Biochemist: What surface does the binder cover on our target, the Bacteroidales plasmid mobilization protein MobC?

Structural biologist: A mostly helical face, with leucines and isoleucines flanked by polar and charged side chains. Two binder helices lie along it. All structures and binding effects here are computed, and nothing is measured.

Biochemist: The target sequence is: MTTEDKKKGGRPTKKLSEKRSYSVLLKLNTMEYFTLKSKASEAGINKNEFLRMLISESSIKPRVTPEQMREIRQLSGIANNINQIAHRLHTFGISTISTELRMLKLLVDEQLKALKS

The starting binder, our first reference, is: NEIKELIEKVIELLEDNIEVLMDLVDEYQELAEDGDSDGEELEEVKELIFEILESIKEIIEILIELVEAEEEEEEEEEEEEQ

Co-folded model of the target and the binder:
């Protein structure tokens, strides 16, 4: 039963985790390209090596936090409120919508304040 | 009456502005999910959302004034008929 063991012989000297197996296409505008080229040259390395070092050495803040996304999604409540106001106007008349309009104004004010912060 | 017709037209204007707001919210969400977009596009859309919300607030303020004026006019007419 030793013939099966020979199939395992000759392992690569590099581990799979150390092999650079994945490619990413990155298209850059003129300013981005020459900035990258300049920074890599200043560091004494090629552009690919510069980018690889950024992966290990940098941290990126999220473009949009879960909190910011929740604030944006809450804006859909404005549409729901106006639908309710339009329904009340057509069903019960003009005199019934003043309170709902003031509530909608408060909601809009709150959303404006949230967006400033 | 004429004030009622004006109120209904202002509500239509408000609905149109809110539709623009919802389109901007959708655009913001699409940009946030798209890894190729940059933070400047997100910030530009957020600024547009802020601007449309300010417009919506102004329209609501006008609408409140019209509705309250119509309520007062209806009450005066009812008292005069009594």

Give me a call on binder mutation Glu15→Trp: keep, cut, or indifferent?

Structural biologist: Cut; predicted binding worsens sharply. Glu15 only grazes the target's Ile82 and Ala86. The variant has no reliable placement, perhaps because the bulky indole lacks room.

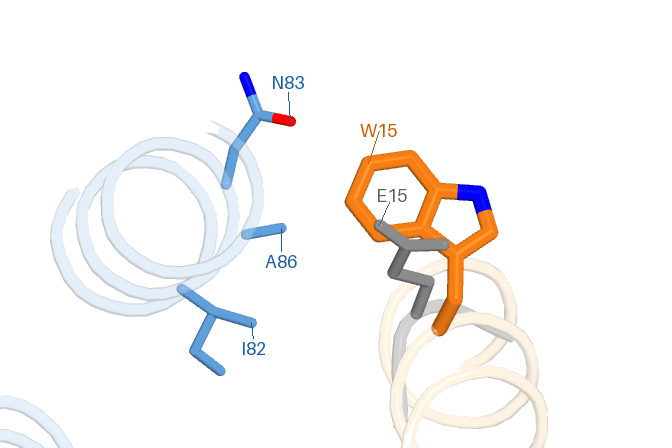
Glu15→Trp near target Ile82, Asn83 and Ala86, with the old side chain gray, the new orange and target residues blue. Only one of the repeated predictions is pictured each time, with dashes for its possible hydrogen bonds; the text counts only contacts that most of the models share.

Biochemist: True or false: Leu14→Ile with Lys46→Arg would favor binding.

Structural biologist: True, strongly, by prediction; this becomes the reference. Position 14 still touches target Ile82. On the second helix, Arg46 keeps lysine's contact with target Leu115, adding a salt bridge to Glu71 and hydrogen bonds to the backbone of Ala114 and Leu115. Guanidinium's multiple donors may explain the gain, though neither mutation is isolated.

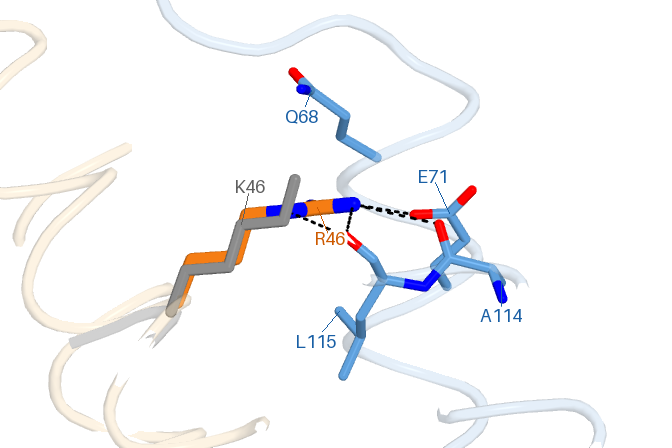
Lys46→Arg near target Glu71, Ala114 and Leu115.

Biochemist: How does predicted affinity change with Ile49→Thr and Glu68→Arg?

Structural biologist: It falls steeply, leaving no dependable pose. Ile49 brushes target Ile72, Leu75 and Leu115, while binder Glu68 pairs with target Arg102. Either added polarity or arginine facing arginine could be responsible.

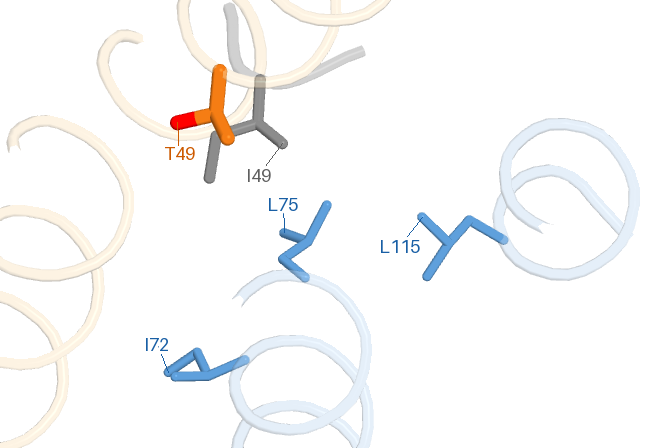
Ile49→Thr near target Ile72, Leu75 and Leu115.

Biochemist: Does the Ile60→Glu variant bind more tightly than the reference?

Structural biologist: No, much less tightly in the model. Both side chains lie against target Leu104 and Lys105. Partly burying a carboxylate beside leucine probably costs more than the nearby lysine repays.

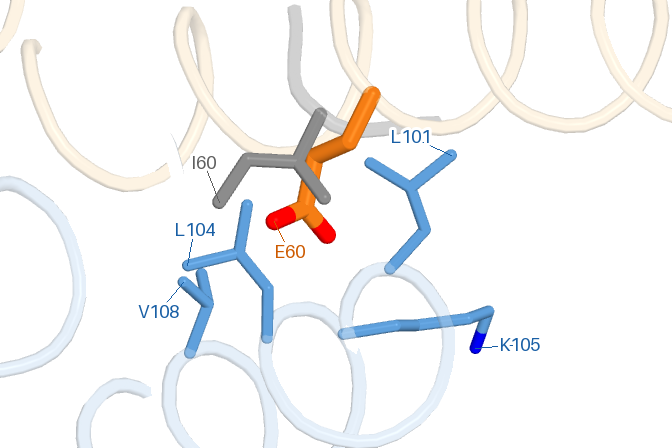
Ile60→Glu near target Leu104 and Lys105.

Biochemist: Is Ile49→Leu with binder Glu71→Lys an upgrade or a downgrade?

Structural biologist: A predicted downgrade. Leu49 skims the same residues as isoleucine, and Lys71 turns a faint contact with target Ser95 into a firmer one. The contacts don't explain the loss.

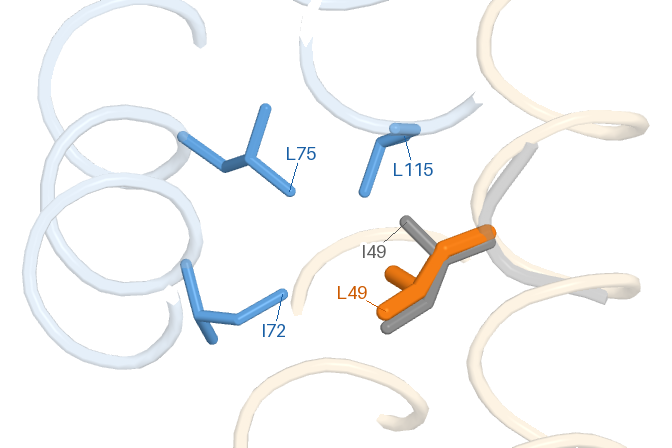
Ile49→Leu near target Ile72, Leu75 and Leu115.

Biochemist: Your call on Met22→Phe with Lys57→Leu?

Structural biologist: Cut; modelled binding is far worse, with no convincing placement. Flexible Met22 fits against target Leu75, Ser76 and Ala79, where a rigid ring may clash. Leucine also cannot replace Lys57's salt bridge to target Asp109.

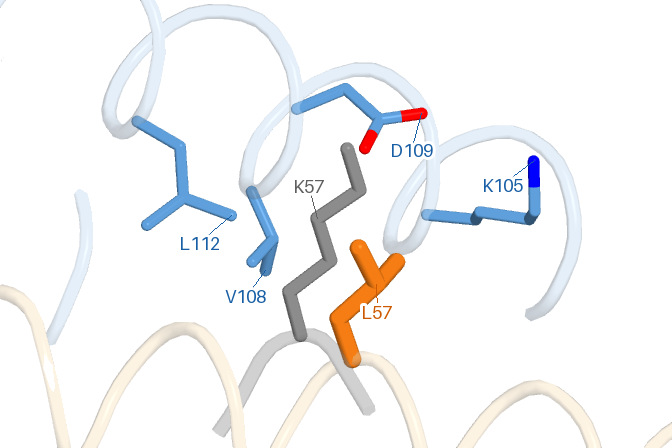
Lys57→Leu near target Asp109 and Leu112.

Biochemist: True or false: Ile14→Thr with Leu42→Phe would favor binding.

Structural biologist: False; it is predicted to disfavor binding heavily. Smaller, polar Thr14 nearly loses target Ile82, and position 42 trades target Arg63 and Val64 for Gln68. Weaker hydrophobic packing is plausible, but either mutation could contribute.

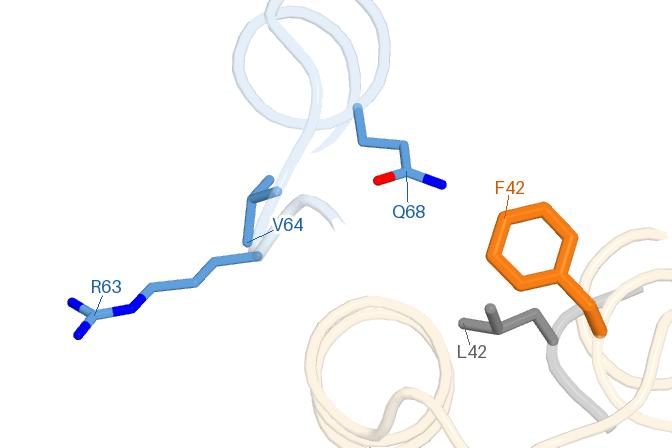
Leu42→Phe near target Arg63, Val64 and Gln68.

Biochemist: What happens to predicted affinity with Met22→Gln and Lys57→Tyr?

Structural biologist: It falls. Of methionine's target partners, Gln22 retains only Ala79. Tyr57 spreads across target Lys105, Val108, Asp109 and Leu112 but forfeits the salt bridge, and the broader contact apparently fails to offset these losses.

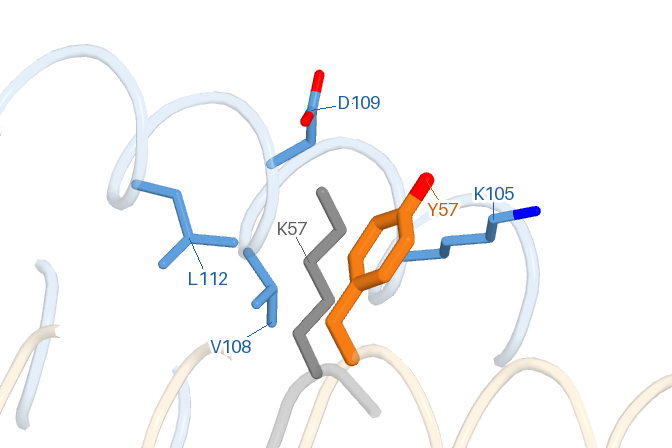
Lys57→Tyr near target Lys105, Val108, Asp109 and Leu112.

Biochemist: Does Ile18→Asn bind more tightly?

Structural biologist: Yes, the prediction is tighter, making this the reference. On the first helix, Ile18 rests against target Ile78, Ala79 and Ile82. Asparagine gives up Ile78 but hydrogen-bonds to target Asn83 and the Ala79 backbone. An amide probably suits this spot because it finds polar partners.

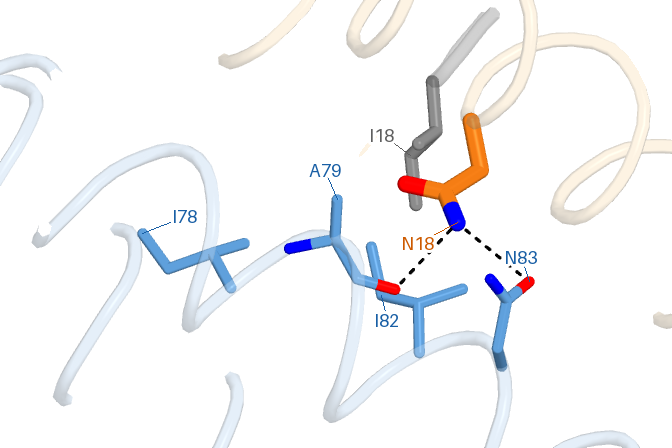
Ile18→Asn near target Ala79, Ile82 and Asn83.

Biochemist: Tyr28→Leu with Leu42→Arg: upgrade or downgrade?

Structural biologist: Neither; a sideways move in the model, so the reference stays. Leu28 keeps target Ile72 but loses tyrosine's hydrogen bond to target Glu71. Arg42 meets target Gln68 more fully than leucine does. The effects may be small or may cancel.

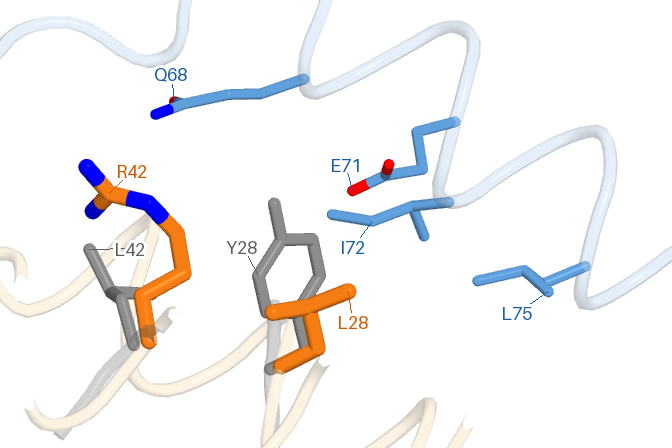
Tyr28→Leu and Leu42→Arg near target Gln68, Glu71 and Ile72.

Biochemist: Keep or cut Arg46→Thr with Leu53→Lys?

Structural biologist: Cut; predicted binding drops sharply, and the pose becomes uncertain. Threonine is too short and uncharged to reproduce Arg46's bonds. Lysine would put charge where Leu53 nestles among target Leu75, Val108, Gln111 and Leu112. Either could be costly.

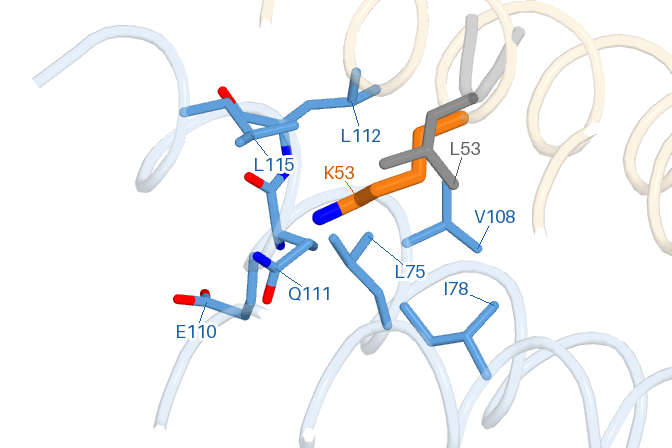
Leu53→Lys laid onto the earlier design's pose, near target Leu75, Val108 and Leu112.

Biochemist: True or false: Tyr28→His with Phe50→Asp would favor binding.

Structural biologist: False; computed binding weakens. His28 preserves tyrosine's contacts, but Asp50 hardly reaches target Leu112, Leu115 and Lys116, which phenylalanine covers. Losing that hydrophobic cover seems the likelier cause, despite a new salt bridge from binder Glu54 to target Lys116.

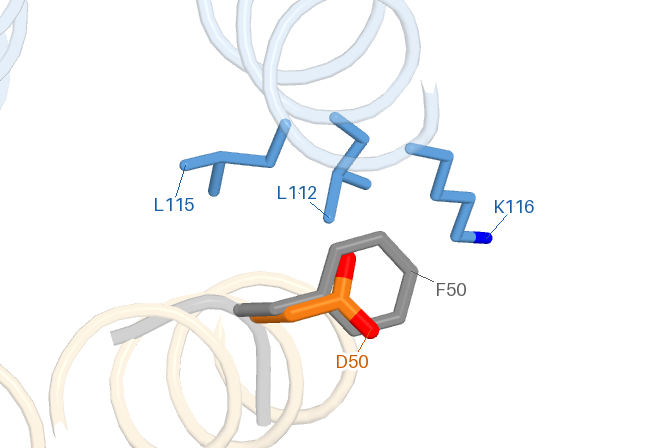
Phe50→Asp near target Leu112, Leu115 and Lys116.

Biochemist: Describe predicted affinity after Leu53→Met and Ile60→Leu.

Structural biologist: It holds about steady, and the reference stands. Met53 keeps leucine's partners, and Leu60 still meets target Leu104 and Lys105. Both sites seem to accept hydrophobic side chains of similar size.

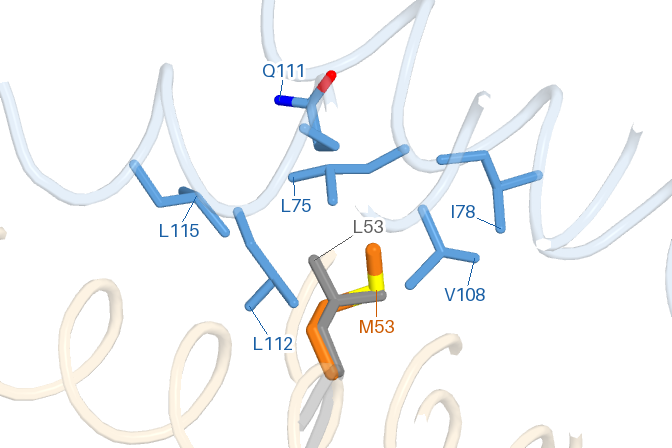
Leu53→Met near target Leu75, Val108, Gln111 and Leu112.

Biochemist: Does Leu21→Val with Tyr28→Asn bind more tightly?

Structural biologist: No, far less tightly by prediction, with no trustworthy pose. Leu21 touches target Ala79, and Tyr28 engages target Glu71 and Ile72. Both replacements are shorter and less favorable in helices, so reach or helix stability may suffer.

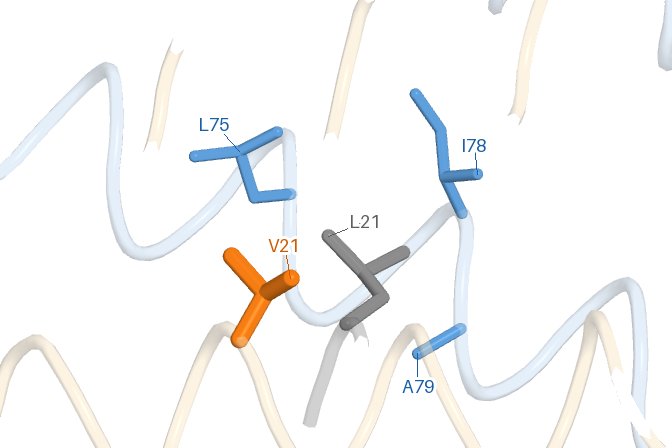
Leu21→Val laid onto the earlier design's pose, near target Leu75, Ile78 and Ala79.

Biochemist: Is Glu61→Gln with Leu63→Glu an upgrade or a downgrade?

Structural biologist: Neither; predicted binding barely moves, so neither mutation is carried forward. Gln61 replaces a salt bridge to target Lys105 with a hydrogen bond. Glu63 touches target Leu101 as leucine does, perhaps with its charge left in solvent.

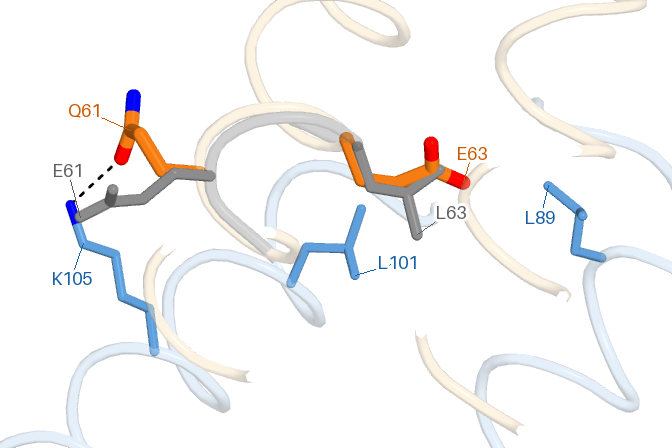
Leu63→Glu and Glu61→Gln near target Leu101 and Lys105.

Biochemist: Your call on Asp34→Gly with Leu42→Ile?

Structural biologist: Keep; predicted binding improves, giving a new reference. Asp34 has no lasting target contact, and Gly34 just grazes target Lys61. Ile42, like leucine, only brushes target Gln68. Binder Tyr28 gains packing against target Gln68 and Glu71, but the mutated residues' own contacts explain little.

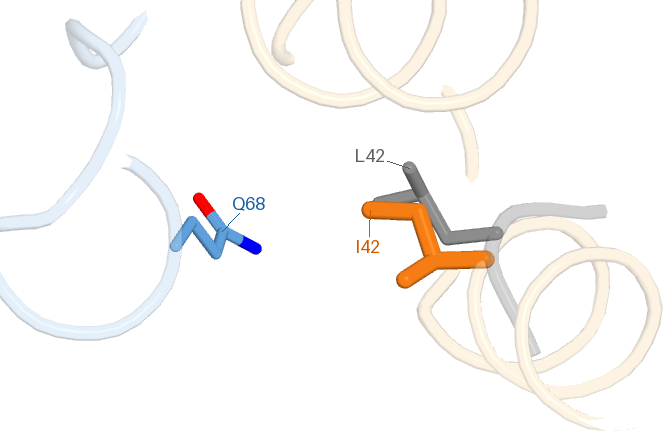
Leu42→Ile near target Gln68.

Biochemist: True or false: Leu53→Val with Val67→Leu would favor binding.

Structural biologist: False; modelled binding is much worse. Val53 retains only target Leu112, losing Leu75, Val108 and Gln111, which suggests it underfills the pocket. Position 67 keeps target Ile94 but exchanges Ile97 for Leu89, and may share the blame.

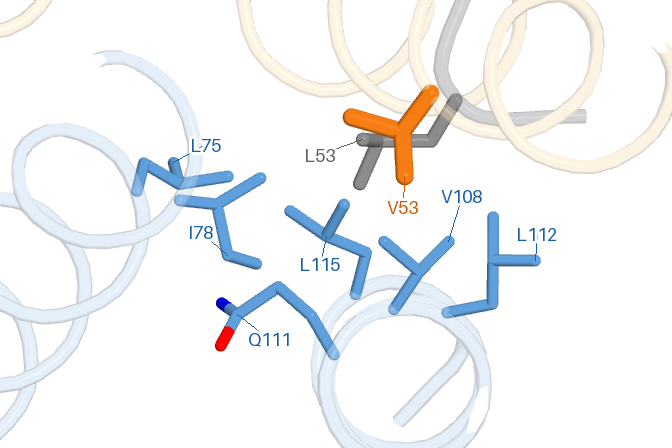
Leu53→Val near target Leu75, Val108, Gln111 and Leu112.

Biochemist: Which design comes out best?

Structural biologist: The one carrying Leu14→Ile, Ile18→Asn, Asp34→Gly, Leu42→Ile and Lys46→Arg. It has a confidently modelled interface and is predicted to bind far better than the start: NEIKELIEKVIELIEDNNEVLMDLVDEYQELAEGGDSDGEEIEEVRELIFEILESIKEIIEILIELVEAEEEEEEEEEEEEQ

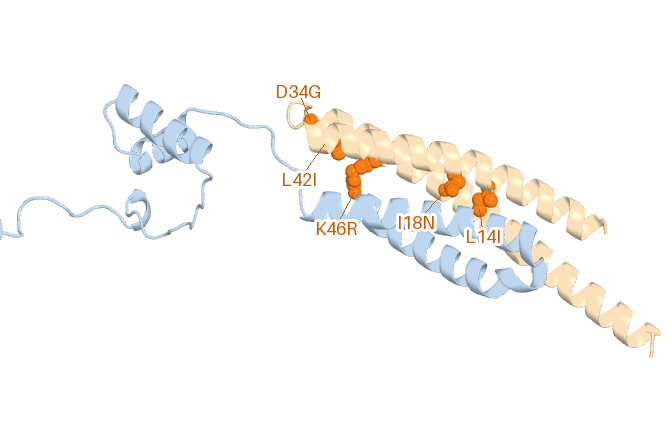
The final complex, with the target pale blue, the binder pale orange and side chains differing from the start as orange spheres.

Biochemist: So what does this target want from a binder?

Structural biologist: The predictions favor a hydrophobic core with well-partnered polar groups. That means leucine or methionine at binder position 53, isoleucine or leucine at 60, Phe50 over target Leu112 and Leu115, and Ile14 against target Ile82. Binder Ile7, Ile11, Ile64 and Val67 extend that surface.

Among polar contacts, they favor binder Asn18 bonding to target Asn83 and the Ala79 backbone, and Arg46 pairing with target Glu71. The salt bridges from binder Lys57 to target Asp109 and binder Glu68 to target Arg102 look worth preserving. Binder positions 61 and 63 appear more forgiving.

They disfavor tryptophan at binder position 15 and glutamate at 60. Less certainly, since those mutations come in pairs, they argue against charge at 50 or 53 and against shrinking 14, 21 or 53.